The starting design is a 113-residue nanobody modelled against a tetratricopeptide repeat protein from Geminicoccus harenae.

Target sequence: MAAFQAALLERSHERVPLDWATTQSNLGNVLAALGEREGNTIRLEEAVAAYRNALLEYSRERVPLLDWAATQNNLGIVLHVLGERRSDRKMLEQALVCVSNARAVYVNEARQIHRAPQLDARIAAIEGSLRNLYATP

Starting nanobody: QVQLVESGGGLVQPGRSLRLSCAASGYDIIFAYLAWYRQAPGKQRELVASIISGGNTNYADSVKGRFTISRDNGKNTVYLQMNSLKPEDTAVYYCNVGDTVYWGQGTQVTVSS

Co-folded model of the target and the binder:
Amino acid sequence: MAAFQAALLERSHERVPLDWATTQSNLGNVLAALGEREGNTIRLEEAVAAYRNALLEYSRERVPLLDWAATQNNLGIVLHVLGERRSDRKMLEQALVCVSNARAVYVNEARQIHRAPQLDARIAAIEGSLRNLYATP
Amino acid sequence: QVQLVESGGGLVQPGRSLRLSCAASGYDIIFAYLAWYRQAPGKQRELVASIISGGNTNYADSVKGRFTISRDNGKNTVYLQMNSLKPEDTAVYYCNVGDTVYWGQGTQVTVSS
Repeated sequence: MAAFQAALLERSHERVPLDWATTQSNLGNVLAALGEREGNTIRLEEAVAAYRNALLEYSRERVPLLDWAATQNNLGIVLHVLGERRSDRKMLEQALVCVSNARAVYVNEARQIHRAPQLDARIAAIEGSLRNLYATP
Repeated sequence: QVQLVESGGGLVQPGRSLRLSCAASGYDIIFAYLAWYRQAPGKQRELVASIISGGNTNYADSVKGRFTISRDNGKNTVYLQMNSLKPEDTAVYYCNVGDTVYWGQGTQVTVSS
């Protein structure tokens, strides 16, 4: 946590936006791990915010395909967890799109076919969560 | 709920241009992998062009130099500019978000000579 906060100070958003975005994505990873370990949905929400900050900055600049894909996948995983806990259809739909965005880049663009089974399994799990939600009054 | 609505198709002569539009609702395209696919009669659906945030693009070899994918985040809309159209470009064109997740209904492009 402290090392990522120090890296953010050195990589101010206005001066080095792409490095700042990468640090935001890495901060999201740490927050997601802490949220999972602690059972803490506030940390998971902070992870979502950090990932979205990274993706917003990526939208302004050409970025490495794999960094974008990893951020999308990790955001999708956290949205899946939060969406299930809250029975939130919108979060689950967003999770589905995020993991599918990652799959498109990893598999179709970067030709990393070995990633397809895990990504497909996550997509199927999110689809299952959505079906369960629609079936429950 | 995510919805995609394509427009801009039609019948044109070879060598002419068309611009396809895909208006998205229910999802902010700034964060999306966006693509145009096409399907000619009796053929498999094929990727034509893709774009992610920041302008990273990819094109099928058959359309490189002739087609351009772009996005207008303020209008939540993705475009396909199709120049120097050939009869081989005749197909139904589909807008796609997330590669396999959300599809539009398609817009017909016919290039007849």

All structures and outcomes here are computed predictions, with no experiment behind them. Numbering runs sequentially along each chain, not by an antibody scheme.

The nanobody sits on a mostly helical surface. In CDR1, F31 rests on target L55 and L56, while Y33 lies against target N101, A104 and E109. In CDR2, I52 covers target L65 and W68, and S50 and N58 join Y33 in hydrogen bonding to target E109. CDR3 places V101 and Y102 by target L96 and V97. Each variant is compared with the parent sequence, meaning the best design so far.

The G98->H variant shows much poorer predicted binding. In CDR3, G98 only grazes target S100 and N101, and with histidine there no reliable pose emerges. The backbone may run too close to the target helix to leave room for a ring.

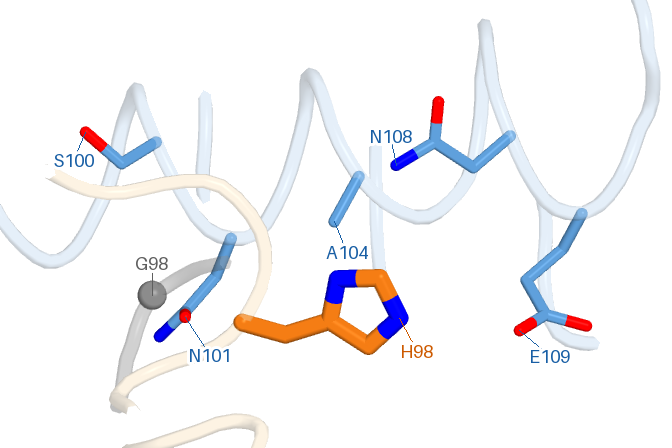
G98->H near target S100, N101 and A104, with the old side chain in gray, the new one in orange and target residues in blue. Only one of the repeated predictions is pictured each time, with dashes for its possible hydrogen bonds; some don't hold up in repeat predictions, and the text doesn't count them.

Relative to the parent sequence, S50->N leaves the predicted association about the same. Asparagine keeps the hydrogen bond to target E109, suggesting that either small donor serves. Binder S53 and N58 lose some packing, and serine stays.

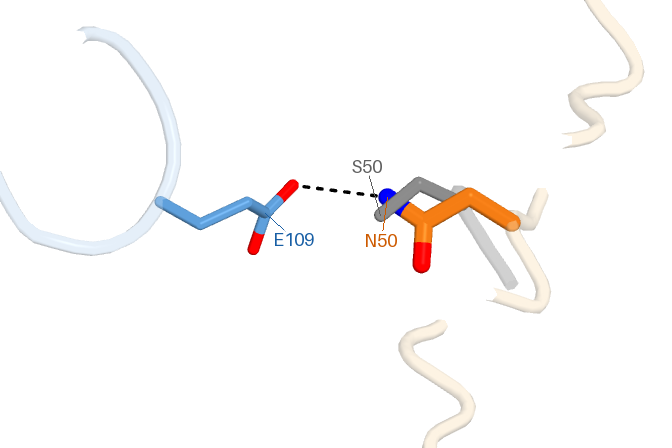
S50->N beside target E109.

Binding is evaluated for Y33->F with N56->E, which together hurt it badly in the prediction. No dependable pose remains. The pair removes the tyrosine hydroxyl that bonds to target E109 and the amide that bonds to the backbone of target V63, but the blame cannot be divided.

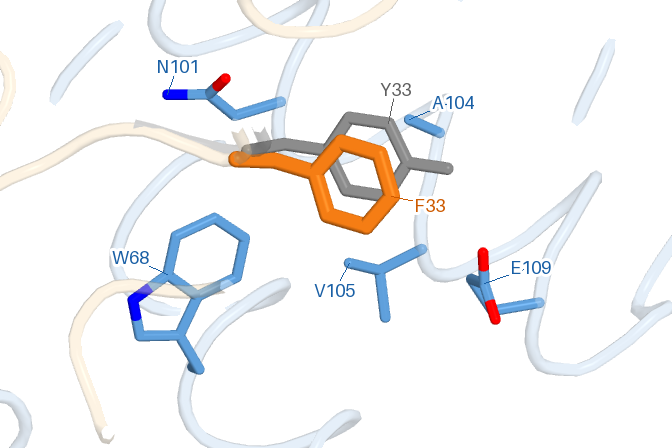
Y33->F among target W68, N101, A104, V105 and E109.

The T100->K replacement makes the nanobody a better predicted binder. Neither side chain holds a steady contact with the target from this CDR3 position, so the contacts do not explain the gain. K100 enters the parent sequence.

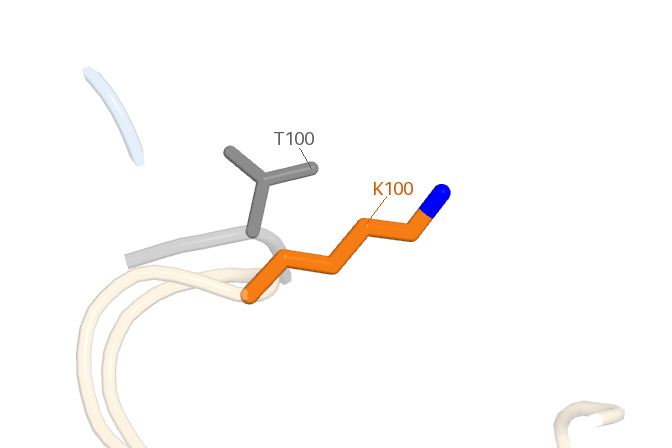
T100->K, with no target residue near enough to be drawn.

Introduced into that new parent, D99->G produces a gain in computed binding. Aspartate packs on target A104 and hydrogen bonds to target N108, whereas glycine only brushes A104. Binder K100 now lies against target R103 despite their like charges. Glycine may let CDR3 settle more comfortably, and it is carried forward.

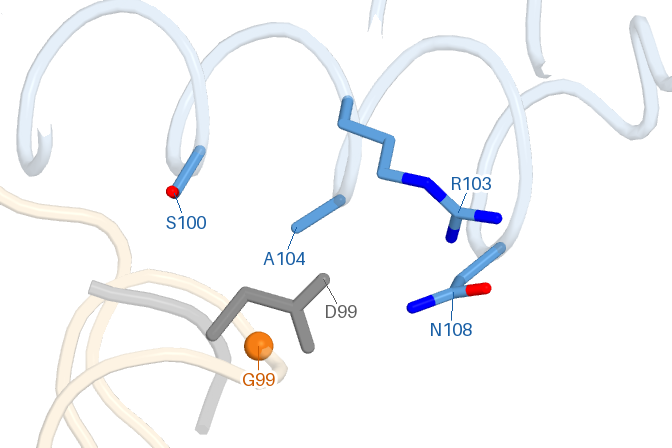
D99->G near target S100, R103, A104 and N108.

Y33->L is expected to weaken the complex severely. Leucine keeps the backbone hydrogen bond to target N101 but loses the ring's packing and the hydroxyl's bond to target E109. Binder K100 and V101 also give up contacts. A short, branched side chain probably cannot span this site.

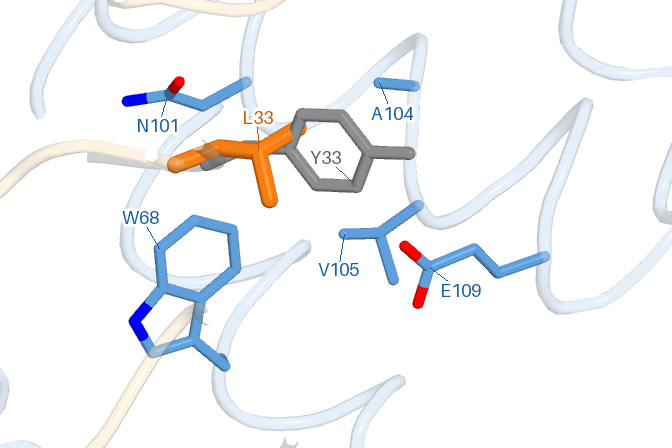
Y33->L facing target N101, A104, V105 and E109.

The variant with I52->F and V101->I shows better predicted binding. F52 keeps isoleucine's contacts with target L65, W68 and V105 and extends to target E109, while I101 adds target V97 to L96 and S100. Binder G54 gains backbone hydrogen bonds with target Y58 and E61. Fuller hydrophobic packing plausibly helps, though neither replacement is isolated. Both are kept.

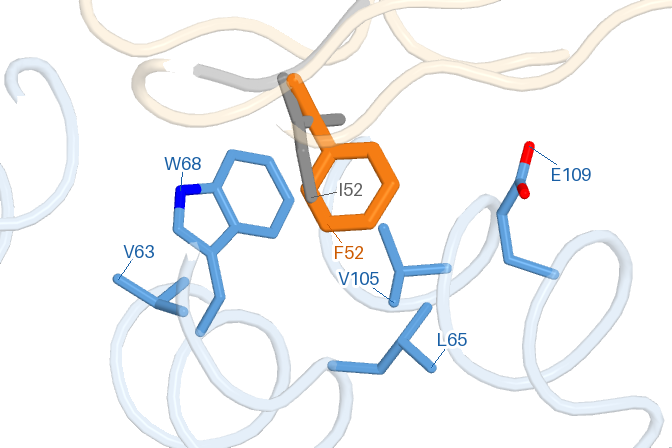
I52->F against target L65, W68, V105 and E109.

Relative to the parent sequence, F52->I with G99->S greatly weakens the predicted association. The restored isoleucine no longer reaches target V105 or E109, and serine presses on target A104. Binder G54 loses its bonds to target Y58 and E61. The smaller side chain at 52, the larger one at 99, or both could be responsible.

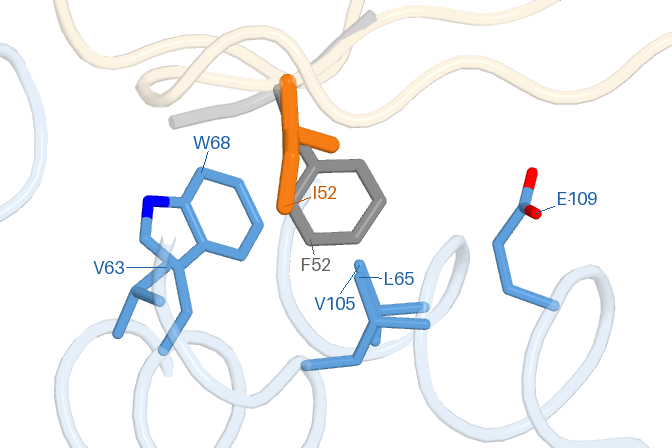
F52->I beside target L65, W68, V105 and E109.

Evaluated together, I30->R and N58->S help binding in the model. I30 packs on target S59, whereas arginine only skims target L56 and S59. Serine preserves the hydrogen bond to target E109. Elsewhere, binder Y33 gains a bond to target N108 and binder S53 one to the backbone of target Y58, so the benefit may be indirect. The pair joins the parent sequence.

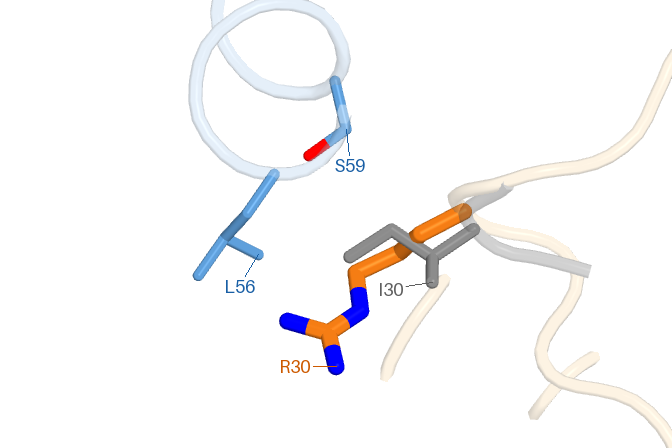
I30->R near target L56 and S59.

S53->V makes the nanobody a poorer predicted binder. Valine packs on target Y58, S59 and W68 but cannot replace serine's hydrogen bond to the Y58 backbone. Binder G54 and N56 also lose their bonds to the target backbone. This CDR2 turn seems to need a small polar residue more than extra hydrophobic surface.

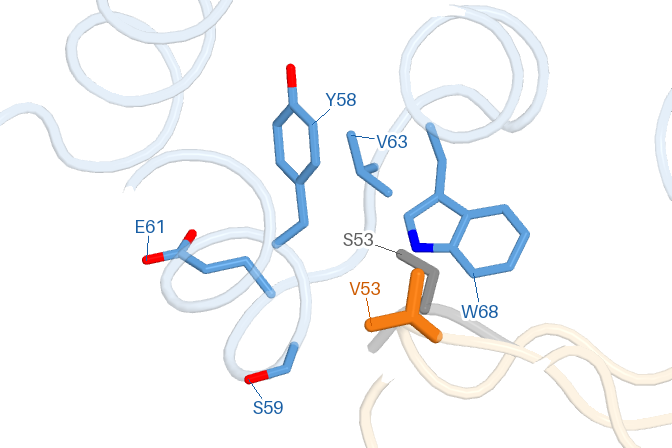
S53->V among target Y58, S59, E61 and W68.

Introduced into the parent sequence, F31->R produces a large loss in computed binding. The packing on target L55 and L56 disappears, along with a backbone hydrogen bond to target Q72. The pose shifts, and binder F52 leaves target V105 and E109. A flexible, charged side chain is probably a poor cover for the two leucines.

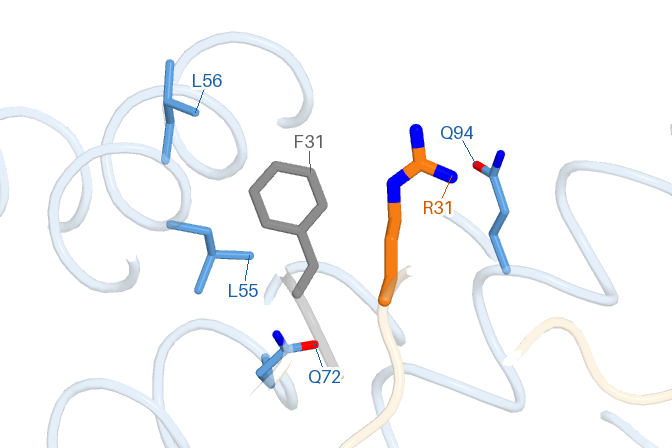
F31->R near target L55, L56 and Q72.

N56->L is expected to leave the complex about as strong as before. The hydrogen bond to the backbone of target V63 gives way to packing on target R62, and binder S53 picks up a bond to the backbone of target E61. These changes may offset one another. The parent keeps asparagine.

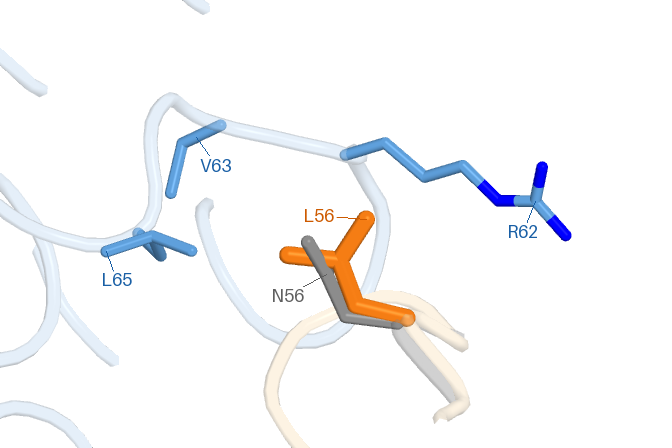
N56->L beside target R62, V63 and L65.

The S58->D variant shows far poorer predicted binding. Serine donates a hydrogen bond to target E109, whereas aspartate puts a negative charge next to that carboxylate. Repulsion in place of a bond is the likely cause.

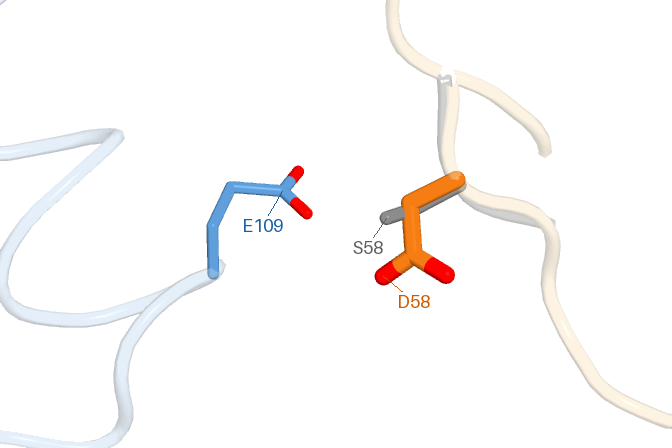
S58->D next to target E109.

Relative to the parent sequence, Y33->R sharply weakens the predicted association. Tyrosine by now packs on target W68, N101, A104, V105 and E109 and hydrogen bonds to target N108 and E109. Arginine yields no credible pose. Although its charge complements E109, it presumably cannot stand in for the ring on this partly nonpolar surface.

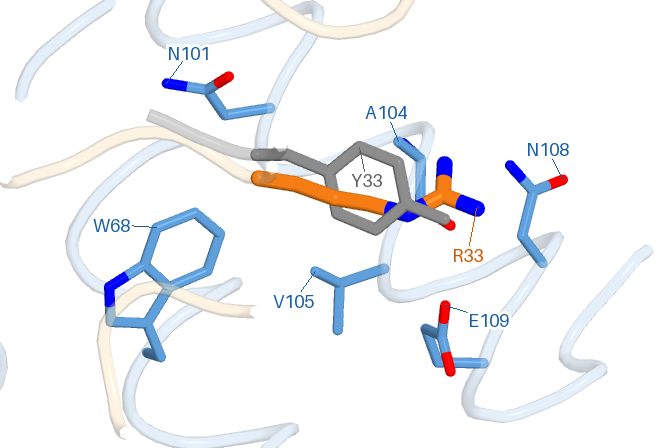
Y33->R laid onto the earlier design's pose, among target W68, N101, V105, N108 and E109.

Binding is evaluated for Y33->F with F52->Y, a pair that hurts it in the prediction. F33 retains most of the packing but loses target W68 and the hydrogen bonds to target N108 and E109. Y52 touches the same residues as phenylalanine and adds no bond. The missing hydroxyl at 33 is a plausible cause, though a cost from Y52 cannot be excluded.

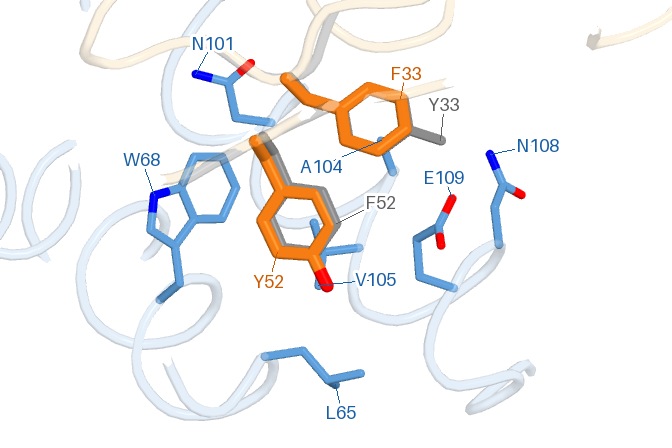
Y33->F and F52->Y with target L65, W68, V105, N108 and E109.

Together, F31->W and S58->T make the nanobody a much poorer predicted binder. Tryptophan still covers target L55 and L56 and reaches target R52, but the backbone hydrogen bond to target N101 is lost. Threonine keeps the bond to target E109, while binder S53 and G54 lose theirs to target Y58. Added bulk at either position may unseat the loops.

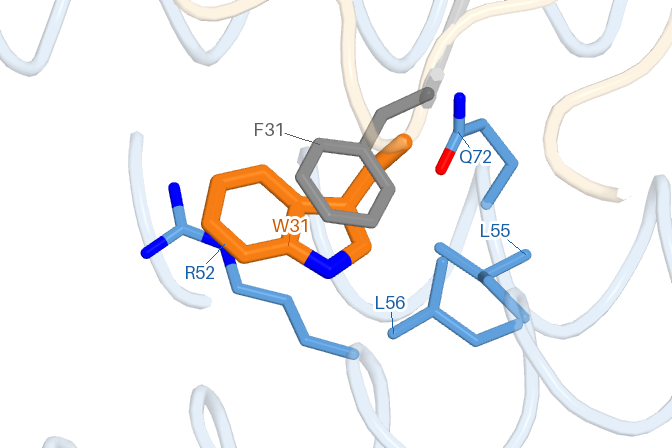
F31->W against target R52, L55, L56 and Q72.

The best design overall carries I30->R, I52->F, N58->S, D99->G, T100->K and V101->I. Its modelled interface is confident, and it is predicted to bind far better than the start. In this complex, binder K100 also forms a salt bridge with target D120.

Final sequence: QVQLVESGGGLVQPGRSLRLSCAASGYDIRFAYLAWYRQAPGKQRELVASIFSGGNTSYADSVKGRFTISRDNGKNTVYLQMNSLKPEDTAVYYCNVGGKIYWGQGTQVTVSS

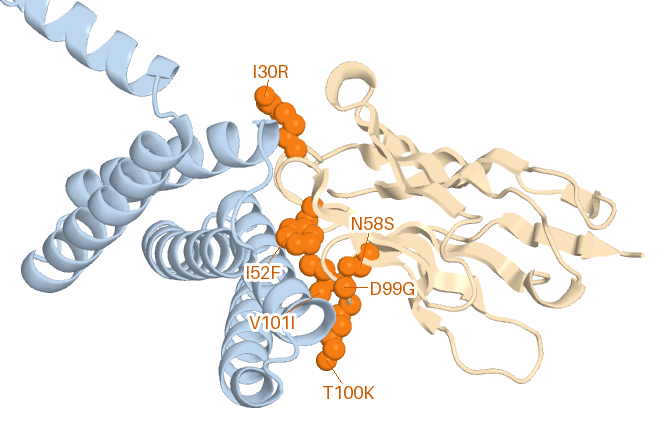
The whole final complex, with the target in pale blue, the binder in pale orange and side chains that differ from the start as orange spheres.

For this target, the predictions favor an interface built on three aromatic binder residues. F31 covers target L55 and L56, F52 covers target L65, W68 and V105, and Y33 combines ring packing with hydrogen bonds to target N108 and E109. Around E109 they favor small, neutral donors at binder positions 50 and 58. In CDR2, S53 and G54 bond to the target backbone, while position 56 accepts asparagine or leucine. In CDR3, the preference is for glycine at 98 and 99, lysine at 100 and a hydrophobic side chain at 101 facing target L96 and V97.

The models argue against a negative charge beside target E109, a ring at binder position 98, valine at 53, and leucine or arginine in place of Y33. Arginine at 31 also fares badly, while the evidence against tryptophan there comes only from a paired replacement.